Engineer: The target is an LTD domain-containing protein, with this sequence: MRIIAALINPEGHDYGLESVTLLNTTPDSLDLDDWAIVDKNKKRAYLSGSIGAGETLRITLSGKDVQLSNKGGIITLLDRKGLKVDGVSYTKKEASRSGWTMVF

The starting binder is a nanobody, numbered sequentially along its chain: QVKLQQSGGGLVQPGGSLRLSCAASESLNEYYLMGWYRQAPGNQRELVATITSRGRRLYADSVKGRFTISRDNAKNTVYLQMNNLEPGDTAVYYCNLLQLRGELPSPAYWGQGTQVTVSS

Predicted complex (target, then binder):
């Protein structure tokens, strides 16, 4: 499981919601129950559903728990045991473009 | 509509090497995830390798250390260098491009496939 993209500074499209796109690099379908996206402030957004082998999945964030800072930050992926599976970082400059998806 | 043309592949002995190419009909840009998948008869398609527009390379565990994905933006081409080939690498290899900007799931654009056969 890897973080491959994020919509950090959305505009009014998709109700202005931030999102994170995951890629399942394993040969197995994975159940995302109790997996979490974590922001730079250590807030967690818990995931659900599944992602097939080699597939991508866009996770739309509610904004109630995790908020992706437009001033730069870190995005971390935790498995159901709370272990870090992946982490990416971005700068303020990279987050400044409204409506643009950041690719890691 | 982007079109993908694959080349390379063929028959090789175990331990041999092959280089696969995938040429895109349009300029590759910062919004594409480029990848190689493979499918053997009777099996599910599996991820082999991906490269982002920023050059981050991701590999399946089964090929890590043996395969290298790369891109040449001047030629709009993605490559898969396959070294130390094993019989288990025998499959049809497909390149794809997934556009990451905008709404998902936009269908990935797929190459026509190329056969790789590793046989003694």
């Amino acid at each position: 499981m890897r973080i491959i993209a994020a919509l950090i500074n959305p505009e009014g499209h998709d109700y202005g919601l931030e999102s994170v796109t995951l890629l399942n690099t394993t040969p197995d379908s994975l159940d995302l129950d109790d997996w979490a996206i974590v922001d730079k402030n250590k807030k967690r957004a818990y995931l659900s559903g599944s992602i097939g082998a080699g597939e991508t999945l866009r996770i739309t964030l509610s904004g109630k728990d995790v908020q992706l800072s437009n001033k730069g930050g870190i995005i971390t992926l935790l498995d159901r045991k709370g272990l870090k599976v992946d982490g990416v970082s971005y700068t303020k400059k990279e987050a400044s473009r409204s409506g643009w998806t950041m690719v890691f | 509509q982007v079109k993908l043309q694959q080349s390379g592949g063929g028959l090789v002995q175990p331990g041999g090497s092959l280089r696969l190419s995938c040429a895109a009909s349009e300029s590759l840009n910062e919004y594409y995830l480029m990848g190689w998948y493979r499918q053997a008869p009777g099996n599910q398609r599996e991820l082999v390798a991906t490269i982002t527009s920023r050059g981050r390379r991701l590999y399946a565990d089964s090929v890590k250390g043996r395969f290298t994905i790369s891109r040449d933006n001047a030629k709009n081409t993605v490559y898969l260098q396959m070294n130390n080939l094993e019989p288990g690498d025998t499959a049809v290899y497909y390149c794809n491009l997934l556009q990451l900007r905008g709404e998902l799931p936009s269908p990935a654009y797929w190459g026509q496939g190329t056969q790789v056969t590793v046989s003694s």

Analyst: All structures and binding changes here are computed predictions, not observations.

Engineer: The first candidate combines T52Y, R54Y, R56L and R101V. In CDR2, Thr52 packs against the target's Val103 and Phe104, while Arg54 and Arg56 form salt bridges with its Glu94 and Asp86. CDR3's Arg101 only grazes the target. Do these changes favour binding?

Analyst: They are predicted to disfavour it heavily, and no reliable pose emerges. Losing both salt bridges while enlarging position 52 may be responsible, but the effects can't be separated.

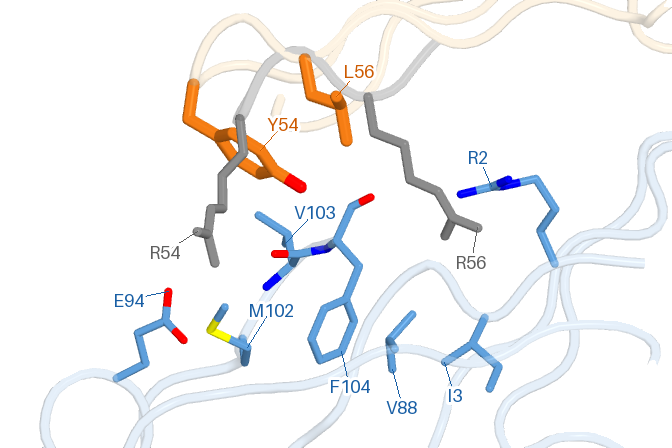
R54Y and R56L near the target's Arg2, Glu94 and Phe104, with old side chains gray, new ones orange and target residues blue. These views use one predicted model apiece and draw its polar contacts as dashes; the description keeps to bonds found in a majority of the models.

Engineer: CDR3's Ser106 has no steady contact. Would you expect S106F to destabilise the complex?

Analyst: No, the complex is likely stabilised. Phe106 packs against the target's Arg58, whose long side chain probably suits an aromatic ring. This becomes the working design.

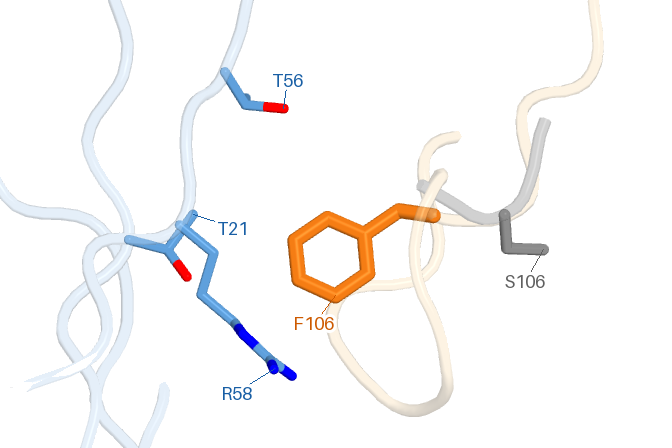
S106F with the target's Thr21, Thr56 and Arg58.

Engineer: Next come E30R, L33V, S53A and F106Y. In CDR1, Glu30 pairs with the target's Arg97 and Leu33 packs against its Leu23. CDR2's Ser53 brushes its Val103, and Phe106 meets its Arg58. Is binding lost?

Analyst: Yes, predicted binding declines sharply. Arg30 finds no steady partner, Val33 and Ala53 hardly reach the target, and Tyr106 hydrogen-bonds to its Thr101. Charge reversal and reduced packing are plausible causes, neither isolated.

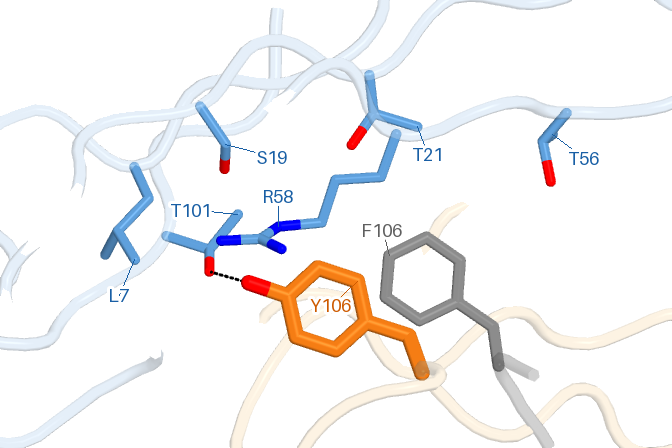
F106Y with the target's Thr21, Arg58 and Thr101.

Engineer: CDR1's Tyr31 lies against the target's Trp100, Thr101 and Val103. Is Y31L a stronger or weaker binder than the working design?

Analyst: Neither, it's predicted to be about on par. Leucine covers the same three residues, so the aromatic ring seems unnecessary. Tyr31 stays.

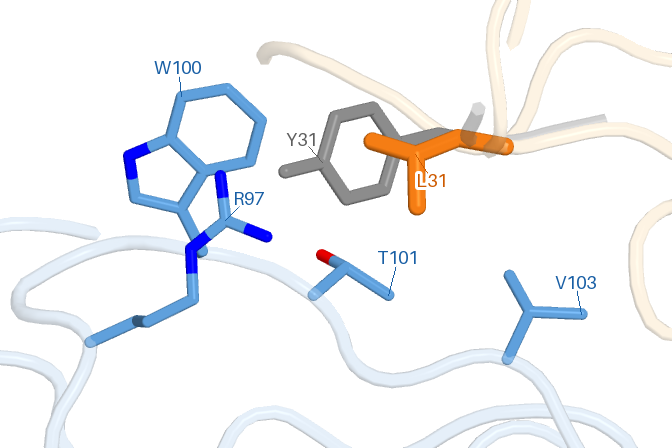
Y31L with the target's Trp100, Thr101 and Val103.

Engineer: CDR3's Gln99 makes no steady contact. Does Q99I favour or disfavour binding?

Analyst: It favours binding in the model and joins the working design. Ile99 makes no steady contact either, but the binder's Gly102 gains a backbone hydrogen bond to the target's Arg58, and Tyr31 packs against the target's Ser98, while Glu30 loses its salt bridge. The benefit may come indirectly, through loop shape.

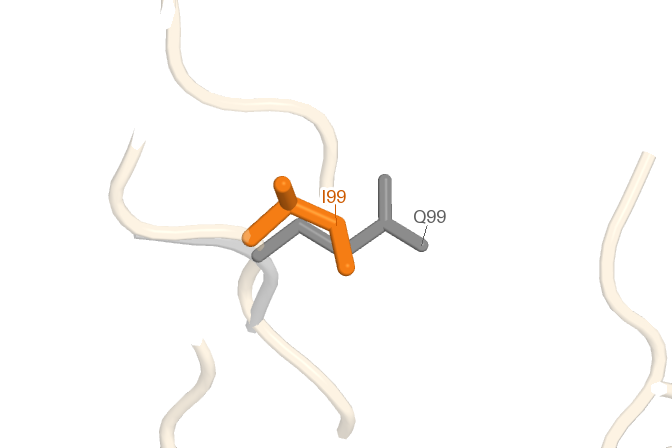
Q99I, with no target residue close enough to draw.

Engineer: Tyr31 now hydrogen-bonds to the backbone of the target's Ser98 and packs against its Thr101 and Val103. Would Y31P destabilise the complex?

Analyst: No, stability likely stays the same. Pro31 rests on the target's Trp100 and Thr101, and the binder's Leu100 gains a backbone hydrogen bond to that threonine, perhaps offsetting the lost bond. Tyr31 stays for now.

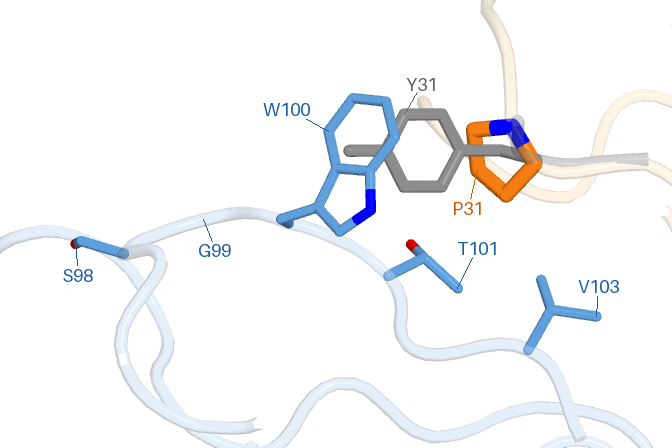
Y31P with the target's Ser98, Trp100, Thr101 and Val103.

Engineer: Phe106 packs against the target's Arg58. Is binding lost with F106Y alone?

Analyst: No, it's predicted to be preserved. Tyr106 packs against and hydrogen-bonds to the target's Thr21, so either ring appears to fit. That makes it a less likely cause of the earlier combination's decline. Phe106 remains.

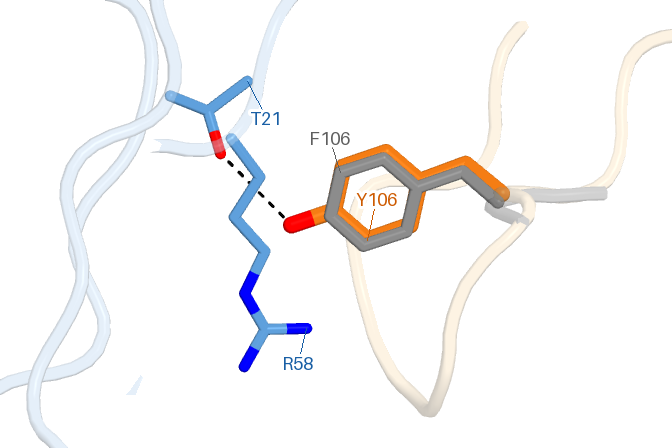
F106Y with the target's Thr21 and Arg58.

Engineer: Now E30Y, Y32L, L33D and L58S. Glu30 and Tyr32 skim the target's Val103, Leu33 packs against its Leu23, and CDR2's Leu58 against its Arg2. Stronger or weaker?

Analyst: Far weaker by prediction, with no trustworthy pose. Placing aspartate beside a hydrophobic target residue is probably costly, though any of these changes could contribute.

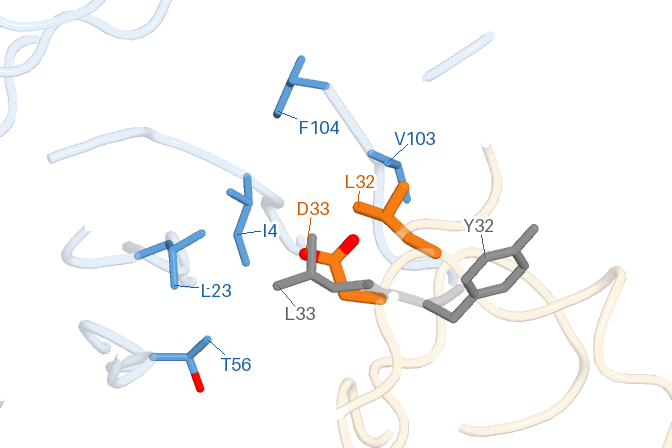
L33D and Y32L with the target's Ile4, Leu23 and Val103.

Engineer: CDR3's Leu98 packs against the target's Thr56. How does L98K affect binding?

Analyst: It's predicted neither to help nor to harm. Lys98 keeps that contact, presumably through the hydrocarbon part of its side chain. The working design keeps leucine.

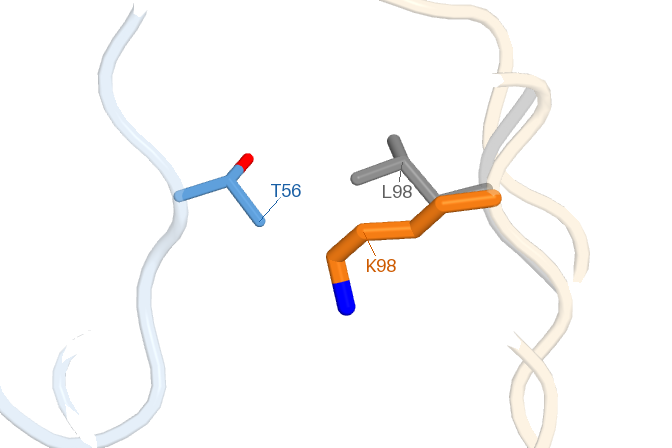
L98K with the target's Thr56.

Engineer: Would L98W, at that same contact, destabilise the complex?

Analyst: Yes, it likely would. Trp98 still meets the target's Thr56, but the binder's Tyr31 loses its contacts with the target's Ser98 and Val103. Since leucine and lysine both fit, the bulky, rigid ring may be shifting the binder.

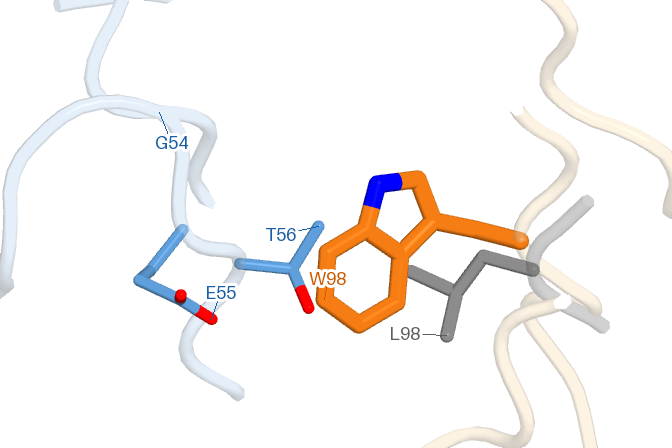
L98W with the target's Gly54, Glu55 and Thr56.

Engineer: Ser53 only brushes the target's Val103. Is binding lost with S53L?

Analyst: Yes, predicted binding falls steeply. Leu53 makes no more contact than serine, while the binder's Leu33 leaves the target's Leu23 and Tyr31 leaves the target's Ser98. Those shifts hardly explain so large a drop; serine may support the shape of CDR2.

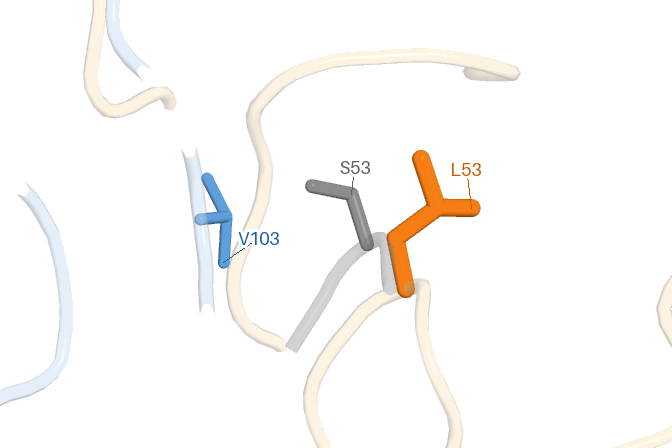
S53L with the target's Val103.

Engineer: CDR3's Leu104 packs against the target's Arg58. Is L104F stronger or weaker?

Analyst: Neither, it's modelled as about equal. Phe104 spreads across the target's Thr56, Leu57 and Arg58, but wider contact brings no evident advantage. Leu104 stays.

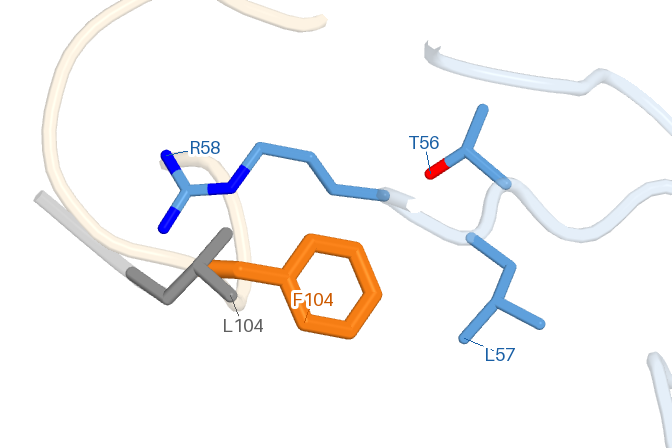
L104F with the target's Thr56, Leu57 and Arg58.

Engineer: Consider Y31P with G102P, E103I and P107I in CDR3. Tyr31 touches the target's Ser98, Thr101 and Val103, and Gly102's backbone bonds to its Arg58. Glu103 and Pro107 have no steady partners. Does this favour binding?

Analyst: It does in the prediction, and all four changes enter the working design. Pro31 packs against the target's Trp100, Thr101 and Val103, and Pro102 against its Leu7 and Gly99. Ile103 reaches its Leu7 and Leu17 and makes a backbone hydrogen bond to its Arg58, while Ile107 has no steady contact. Y31P alone is neutral, so covering those leucines is a plausible explanation, though no single change can be credited.

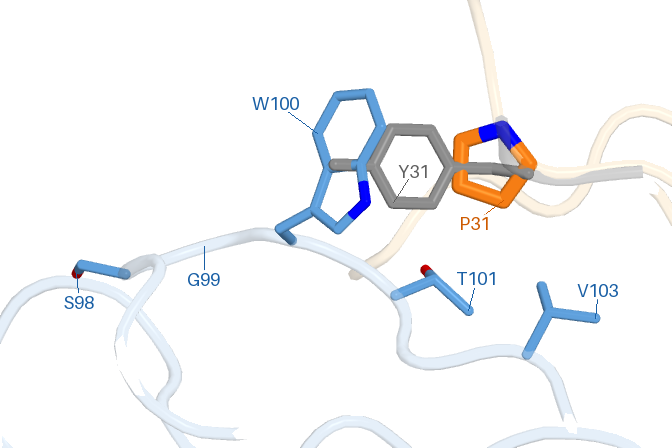
Y31P with the target's Trp100, Thr101 and Val103.

Engineer: Tyr32 just skims the target's Val103. Would Y32R destabilise the complex?

Analyst: No, stability is likely unchanged. Arg32 is equally peripheral, which probably explains why the charge is tolerated. Tyr32 stays.

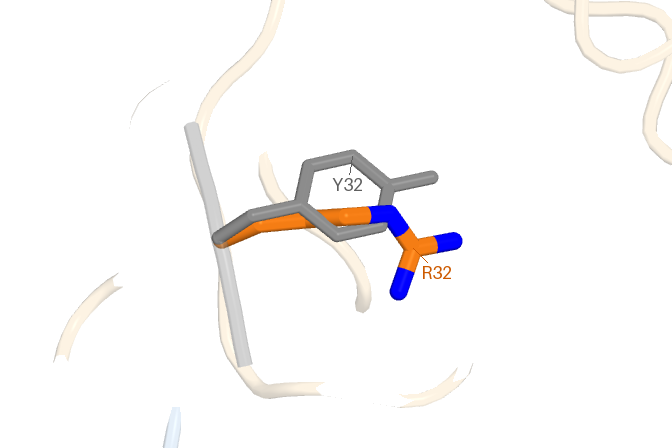
Y32R, with no target residue close enough to draw.

Engineer: CDR3's Pro105 grazes the target's Arg58. Is binding lost with P105K?

Analyst: Yes, it's expected to decline. Lys105 has no steady contact, and the binder's Leu98 and framework Leu47 lose their packing against the target's Thr56 and Leu23, respectively. Proline may brace the loop, and lysine's charge may be unwelcome near the target's arginine.

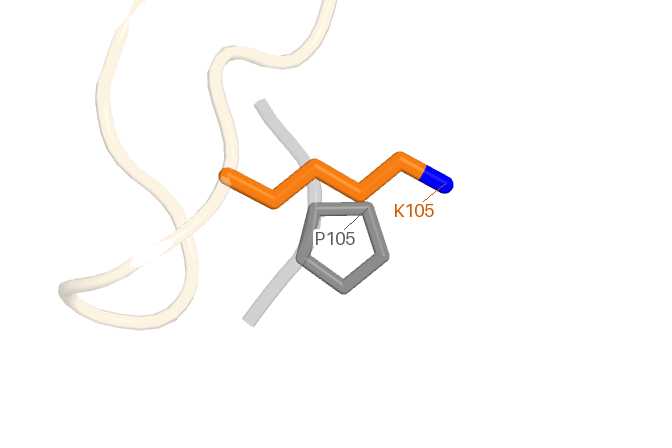
P105K, with the old binder laid onto the new pose and no target residue close enough to draw.

Engineer: Arg54 forms a salt bridge with the target's Glu94 and packs against its Val103 and Phe104. Is R54V stronger or weaker?

Analyst: Neither, the prediction puts it on par. Val54 gives up the salt bridge but keeps both hydrophobic contacts, suggesting that packing matters more than charge here. Arg54 stays.

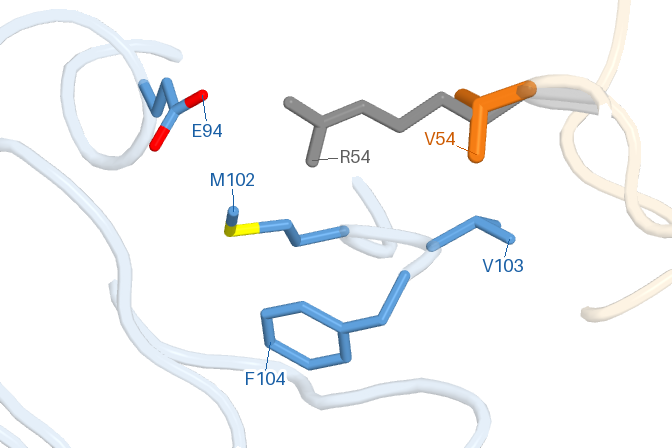
R54V with the target's Glu94, Val103 and Phe104.

Engineer: Then R54D, L100I, P105L and F106W. Arg54 has those same partners, Leu100's backbone bonds to the target's Thr101, Pro105 grazes its Arg58, and Phe106 covers its Thr21, Thr56 and Arg58. Do they favour binding?

Analyst: They're predicted to disfavour it greatly, leaving no dependable pose. Asp54 could repel the target's Glu94, and replacing Pro105 or enlarging position 106 could disturb CDR3, but the cause is unresolved.

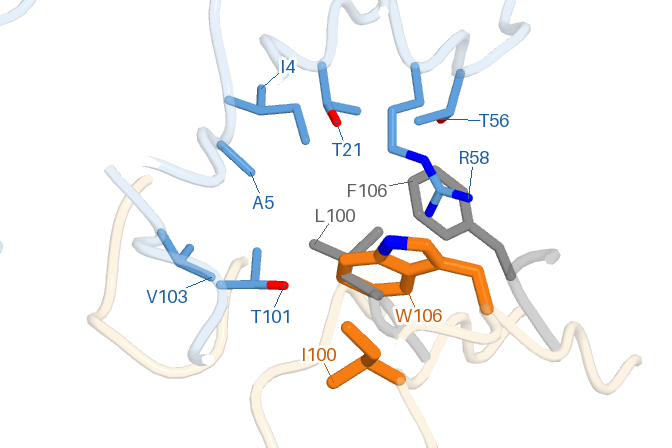
F106W and L100I laid onto the earlier design's pose, with the target's Thr21, Thr56, Arg58 and Thr101.

Engineer: Which design is best overall?

Analyst: The one carrying Y31P, Q99I, G102P, E103I, S106F and P107I, predicted to bind far better than the start, with a confidently modelled interface: QVKLQQSGGGLVQPGGSLRLSCAASESLNEPYLMGWYRQAPGNQRELVATITSRGRRLYADSVKGRFTISRDNAKNTVYLQMNNLEPGDTAVYYCNLLILRPILPFIAYWGQGTQVTVSS

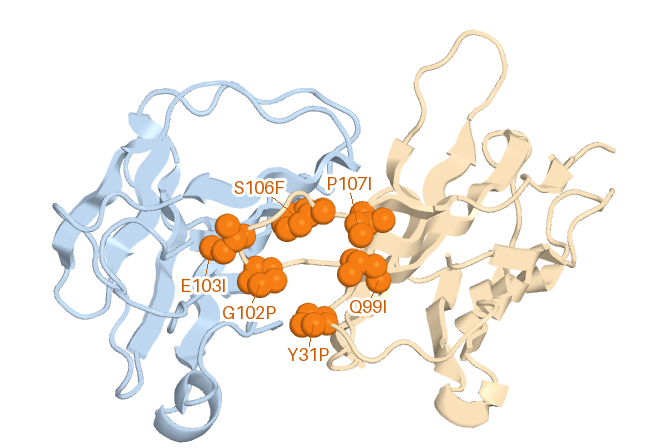
The final complex, with the target pale blue, the binder pale orange and side chains that differ from the start as orange spheres.

Engineer: What does this target want from a binder?

Analyst: The predictions favour a CDR3 that bonds through its backbone to the target's Arg58 and Thr101. They favour Phe or Tyr at binder position 106, Ile at 99, Pro at 105 and, as part of a combination, Pro102 and Ile103 over the target's Leu7 and Leu17.

Binder positions 31 and 54 appear to need nonpolar surface for the target's loop from Trp100 to Phe104, with some freedom in side chain. The binder's Leu33, Tyr37, Leu47, Thr52, Arg56 and Leu58 also carry the interface, although none is tested alone.

The predictions argue against Leu at binder position 53, Trp at 98 and Lys at 105. Less certainly, since these changes come only in combinations, they discourage Asp at 33 or 54 and removing both CDR2 salt bridges.